Researcher: How does a minibinder cover a surface where large tryptophan rings lie among charged side chains? That is the problem at this site on the pathogenicity locus protein from Mucilaginibacter.

The target sequence is: MKKAINLELTAAEKLLLKSKKILIKDLPRYAIDELIAILNPASMRAKTLNALFEFQSVPSIGVKFAHDLMLLGYYNLAALKDKSGPELLDKYEQKTGAWTDPCVEDQFWLVVHYVNNPHSAKQWWHFTPDRKLFREKHGYPPTRPVKAWHLNYTGRAASSR

The starting binder is: QRPLSLAEARALAARLRQQLLQSGDPEEREKFRQHTPFLDAFEESVEQAQEFAERDPGIRVTVAEVERMFQARVAQVDRYV

Modeller: All structures and binding outcomes here are computed, not measured. Each candidate is made from the best design so far, the reference, and compared with it.

Researcher: Take F38D/F52N, in binder helix 2. Phe38 rests against target Cys103 and Trp124, and Phe52 against target Trp99, Arg144 and Val146.

Modeller: The modelled interface deteriorates sharply. Asp38 only grazes Trp124, and Asn52 Trp99, although binder Ala72 gains target Tyr153. Lost nonpolar packing is the likely cause, but neither edit is isolated.

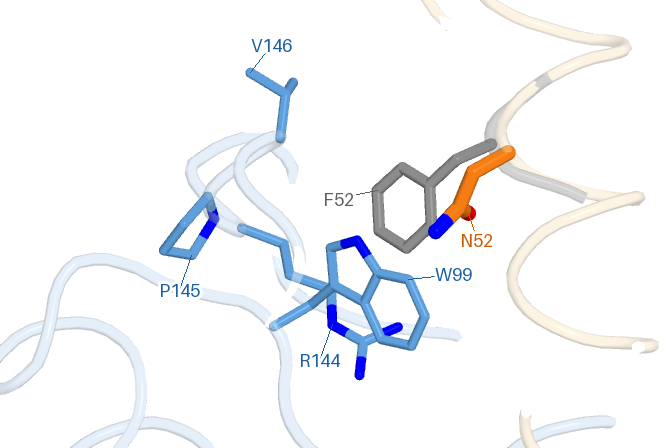
F52N beside target Trp99, Arg144 and Val146, with the old side chain gray, the new one orange and target residues blue. Each close-up shows one of several predicted models, with close polar atoms joined by dashes; the text counts only contacts that most of the models share.

Researcher: What about R68M, in helix 3? Arg68 only brushes target His150.

Modeller: The predicted effect is neutral. Methionine makes equally little contact, suggesting a peripheral position.

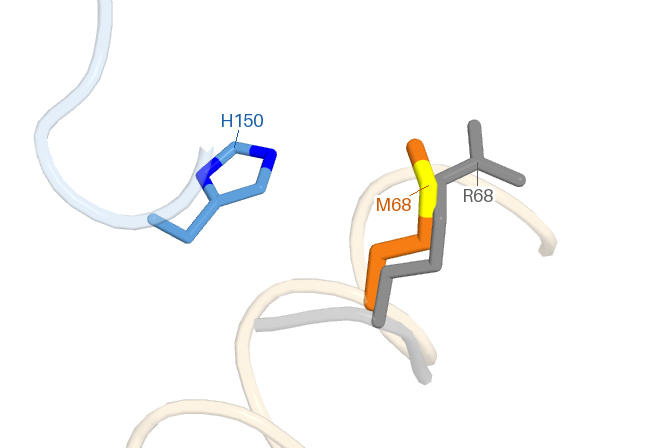
R68M beside target His150.

Researcher: F52D/R79A changes Phe52 again, along with helix 3's Arg79, which lies against target Val63 and Lys64 and forms backbone hydrogen bonds with them.

Modeller: This is a much poorer predicted binder, with no reliable placement. Lost packing at either position could be responsible.

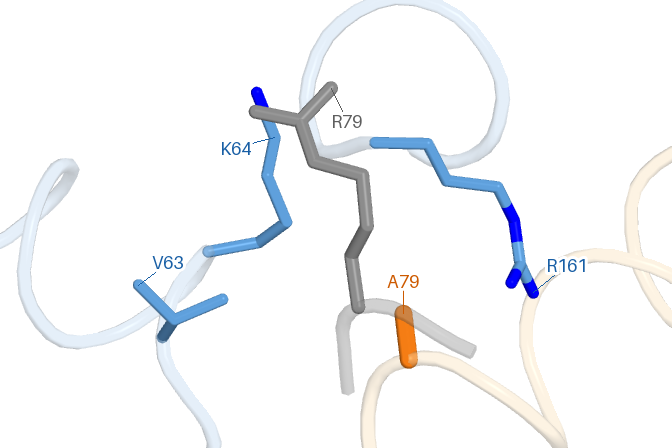
R79A with target Val63 and Lys64.

Researcher: And E44A/Y80G? Glu44, in helix 2, touches target Pro102 and forms a salt bridge with Arg131. Tyr80, in helix 3, touches target Lys64 and hydrogen-bonds to Gly62, backbone to backbone.

Modeller: The predicted effect is strongly negative, and the binding geometry is uncertain. Losing the charge pair may matter, as may glycine's tendency to loosen helices.

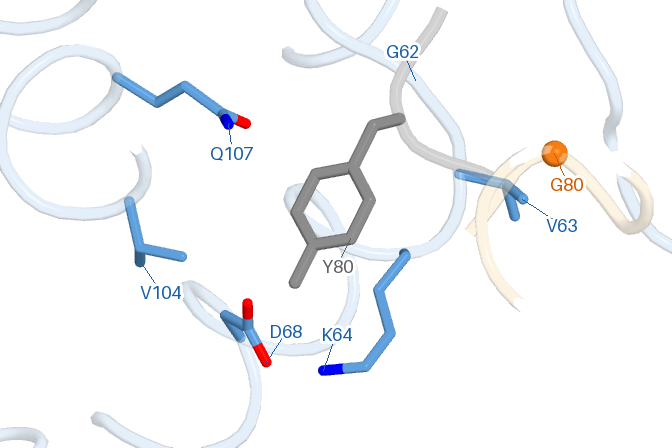
Y80G laid onto the reference pose, with target Gly62, Lys64 and Asp68.

Researcher: In M69Y/V81Q, helix 3's Met69 starts against target His150, while terminal Val81 skims target Ser60, Gly62 and Trp124.

Modeller: The modelled interface deteriorates greatly. No dependable arrangement emerges, so contacts cannot explain why.

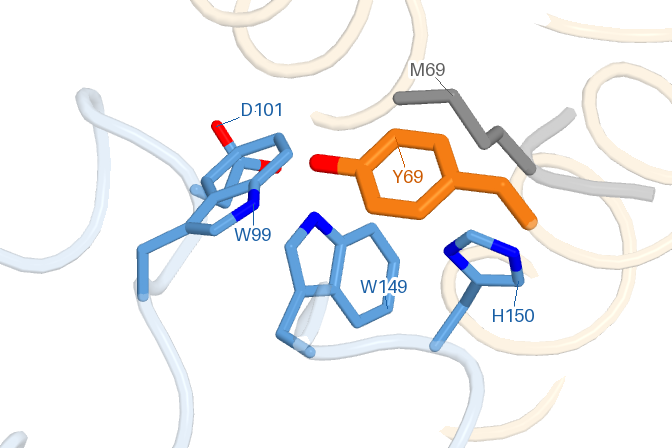
M69Y overlaid on the reference pose, near target Trp149 and His150.

Researcher: What does F38K do alone, replacing the ring against target Cys103 and Trp124?

Modeller: It gives a far poorer predicted binder that cannot be placed with confidence. A charged side chain probably suits this nonpolar patch badly.

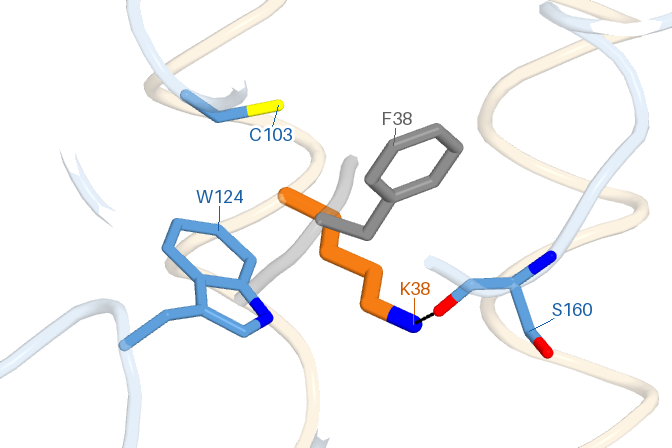
F38K with target Cys103 and Trp124.

Researcher: Consider R73D/R79Q. Arg73, in helix 3, forms a salt bridge with target Asp101, and Arg79 meets target Val63 and Lys64.

Modeller: The predicted effect is very negative, leaving the pose unresolved. Asp73 might repel Asp101, though the Arg79 edit could also contribute.

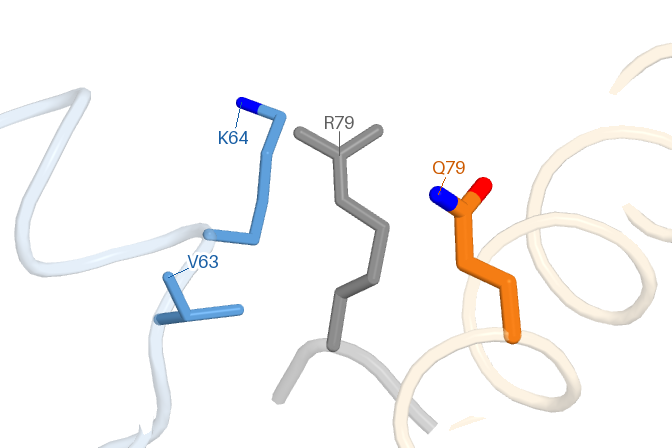
R79Q laid onto the reference pose, beside target Val63 and Lys64.

Researcher: E44A/V81M replaces the partner of target Arg131 and the lightly touching terminal valine. What follows?

Modeller: A much poorer predicted binder, without a trustworthy pose. Both candidates containing E44A fare badly, which points toward the salt bridge without isolating it.

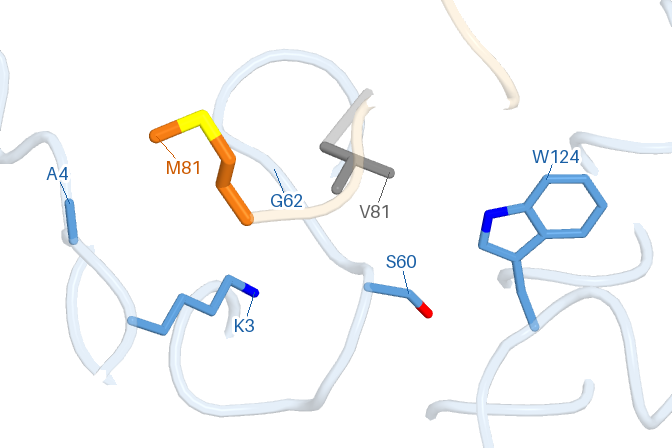
V81M near target Ser60, Gly62 and Trp124.

Researcher: How about Q48F? Gln48, in helix 2, lies on target Trp99 and hydrogen-bonds to Arg144.

Modeller: The modelled interface deteriorates. Phe48 touches target Trp99, Pro102, Tyr140 and Arg144, but the hydrogen bond disappears and binder Phe52 loses Arg144. The added packing, including some from helix 3, apparently fails to compensate.

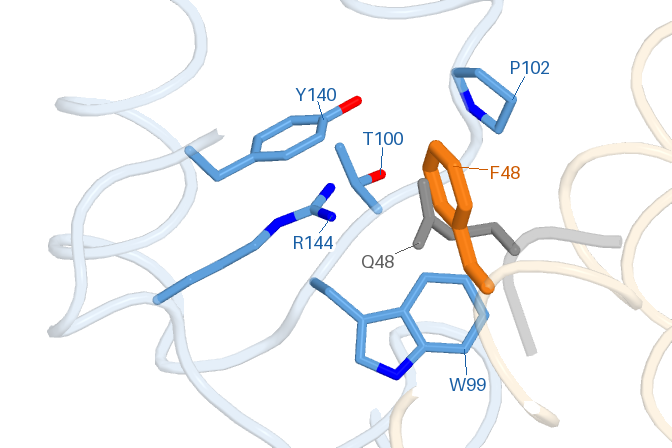
Q48F among target Trp99, Pro102, Tyr140 and Arg144.

Researcher: And M69W, at the methionine against target His150?

Modeller: The predicted effect is negative. Trp69 keeps that contact, and binder Ser45 and Arg73 add contacts with target Asp101, so the contacts offer no clear explanation. A bulky ring may fit poorly here, consistent with the tyrosine candidate.

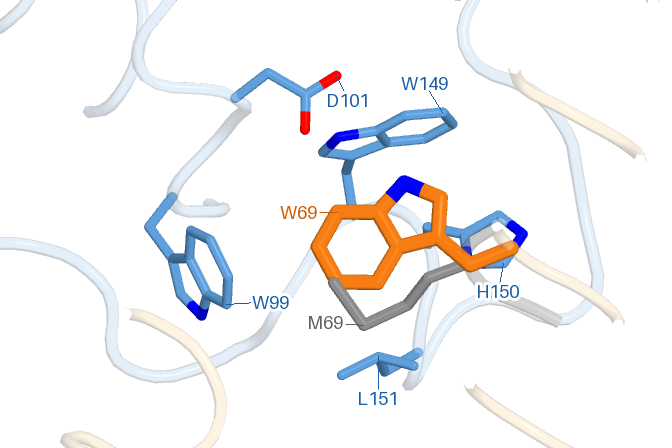
M69W with target Trp99, Trp149 and His150.

Researcher: F38Y/Y80T alters the ring on target Cys103 and Trp124, and the residue meeting target Gly62 and Lys64.

Modeller: Predicted binding is about unchanged, so the reference stays. The binder shifts: Tyr38 lies against Trp124 and hydrogen-bonds to it, Thr80 has no lasting contact, and binder Ser45 gains a hydrogen bond to target Asp101. Keeping an aromatic ring at 38 probably helps preserve the fit.

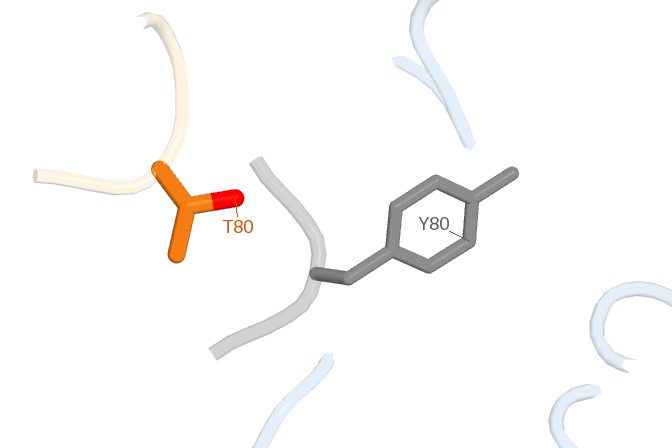
Y80T with the old binder laid onto the new pose, and no target residue near enough to draw.

Researcher: What of A49V, where helix 2's alanine sits against target Trp99?

Modeller: It is a poorer predicted binder. Valine still meets Trp99, and binder Ala72 and Ala75 gain target Tyr153. Its branched side chain may crowd the site or suit the helix less well.

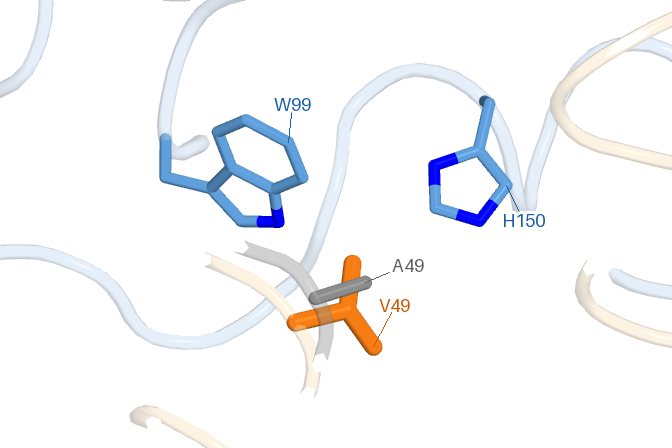
A49V beside target Trp99 and His150.

Researcher: E28L changes a helix 2 glutamate that has no consistent target contact.

Modeller: The modelled interface holds level. Binder Gln76 gains target Trp149, but Leu28 finds no steady partner, which may be why little changes.

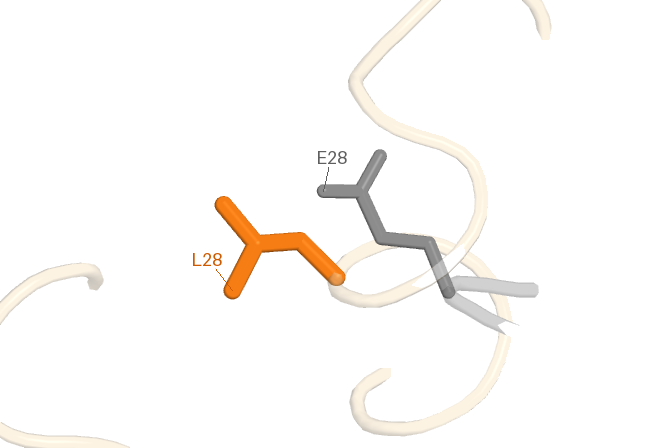
E28L, with no target residue close enough to show.

Researcher: And E44G/R79L? These residues meet target Pro102 and Arg131, and target Val63 and Lys64, respectively.

Modeller: The predicted effect is severely negative, with no reliable docking. Losing the salt bridge, weakening the helix or replacing Arg79 could each contribute.

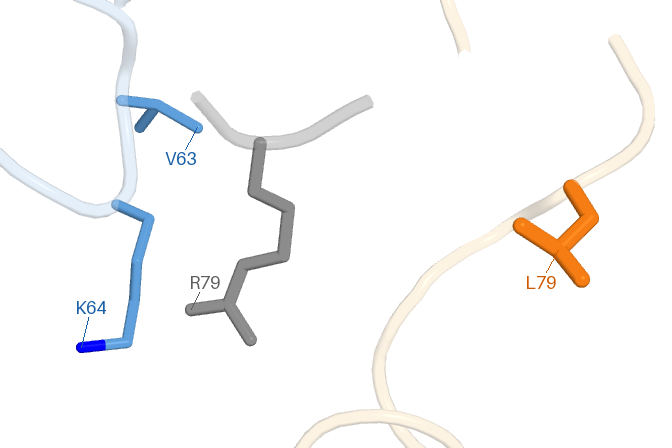
R79L overlaid on the reference pose, with target Val63 and Lys64.

Researcher: D56H/R73K changes Asp56, a loop residue without stable target contact, and the arginine paired with target Asp101.

Modeller: The modelled interface improves, and this becomes the reference. His56 reaches target Val146, while Lys73 keeps the salt bridge and nestles against target Asp101 and Trp149. Either gain in packing could be responsible.

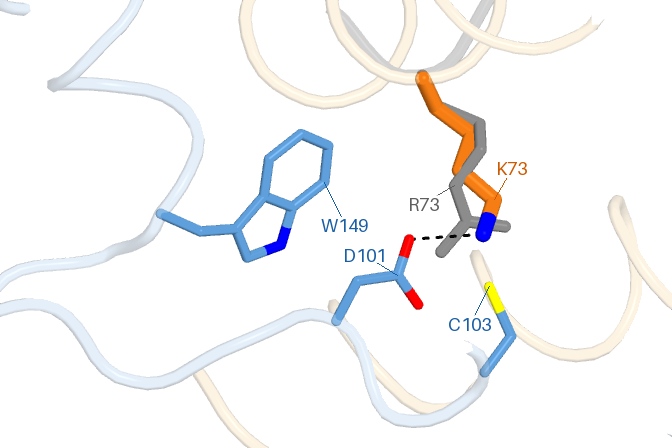
R73K with target Asp101 and Trp149.

Researcher: From there, what does A41G/K73F do? Ala41, in helix 2, touches target Cys103, and Lys73 has the contacts just described.

Modeller: The predicted effect is neutral, and neither edit is kept. Gly41 scarcely reaches target Asp101, and Phe73 only brushes target Trp149. The contacts don't explain this tolerance, but the salt bridge at 73 seems dispensable here.

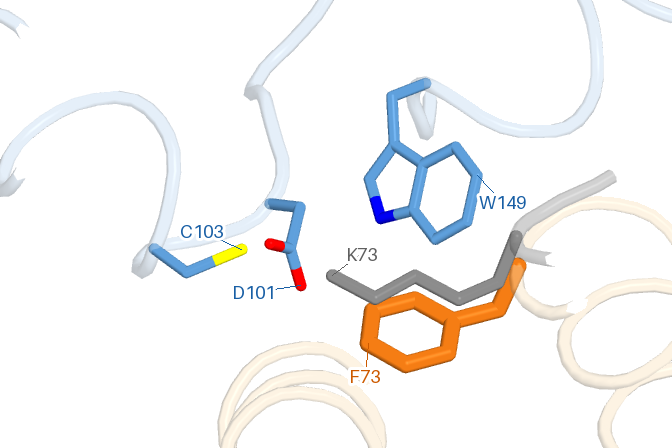
K73F near target Asp101, Cys103 and Trp149.

Researcher: Consider F52I/Q76N. Phe52 covers target Trp99, Arg144 and Val146, while helix 3's Gln76 grazes target Lys64, Trp149 and Tyr153.

Modeller: It is a comparable predicted binder, so the reference stands. Ile52 retains Trp99 and Val146, and Asn76 settles against Tyr153. Binder Ile59 gains target Val146, and binder Met69 gains target Trp99 and Trp149. Nonpolar character may matter more than aromaticity at 52.

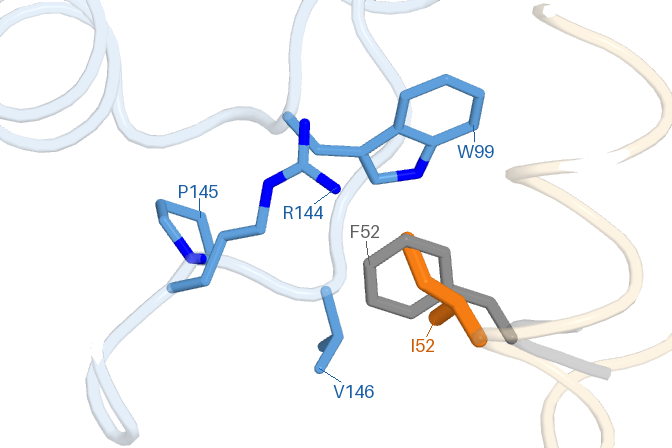
F52I with target Trp99, Arg144 and Val146.

Researcher: What about V74L? Val74, in helix 3, makes no persistent target contact.

Modeller: The predicted effect is positive, and the edit is kept. Leu74 lies against target Arg156, probably because the longer side chain can reach it. Leucine also generally favors helices more than valine does.

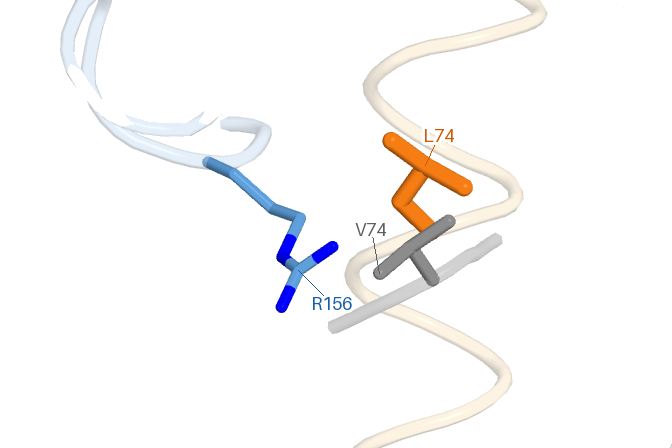
V74L beside target Arg156.

Researcher: Which design comes out best overall?

Modeller: The one carrying D56H/R73K/V74L, a far better predicted binder than the start, with a confidently modelled interface.

Its sequence is: QRPLSLAEARALAARLRQQLLQSGDPEEREKFRQHTPFLDAFEESVEQAQEFAERHPGIRVTVAEVERMFQAKLAQVDRYV

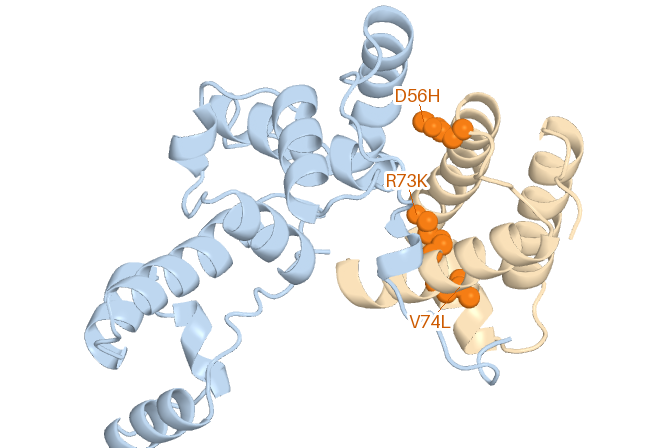
The whole final complex, with the target pale blue, the binder pale orange and side chains that differ from the start as orange spheres.

Researcher: So what does this target want from a binder?

Modeller: Along binder helix 2, the predictions favor an aromatic ring at 38 against target Trp124, a small alanine at 49 against target Trp99, and a sizeable nonpolar residue at 52 over target Trp99 and Val146. Polar partners belong among these: Gln48 for target Arg144 and probably Glu44 for target Arg131, although Glu44 is never edited alone.

Beyond that helix, they favor Met69 against target His150, Leu74 against target Arg156, and His56 together with Lys73, meeting target Val146 and Asp101 respectively. Keeping binder Arg79 looks prudent, though that evidence comes only from paired edits. Binder Tyr80 is well packed in the final model, yet an earlier candidate tolerates threonine there alongside F38Y.

The predictions argue against charge at 38, large rings at 48 or 69, valine at 49 and probably small polar residues at 52. Extra contacts alone do not ensure better predicted binding, since several poorer candidates also gain them.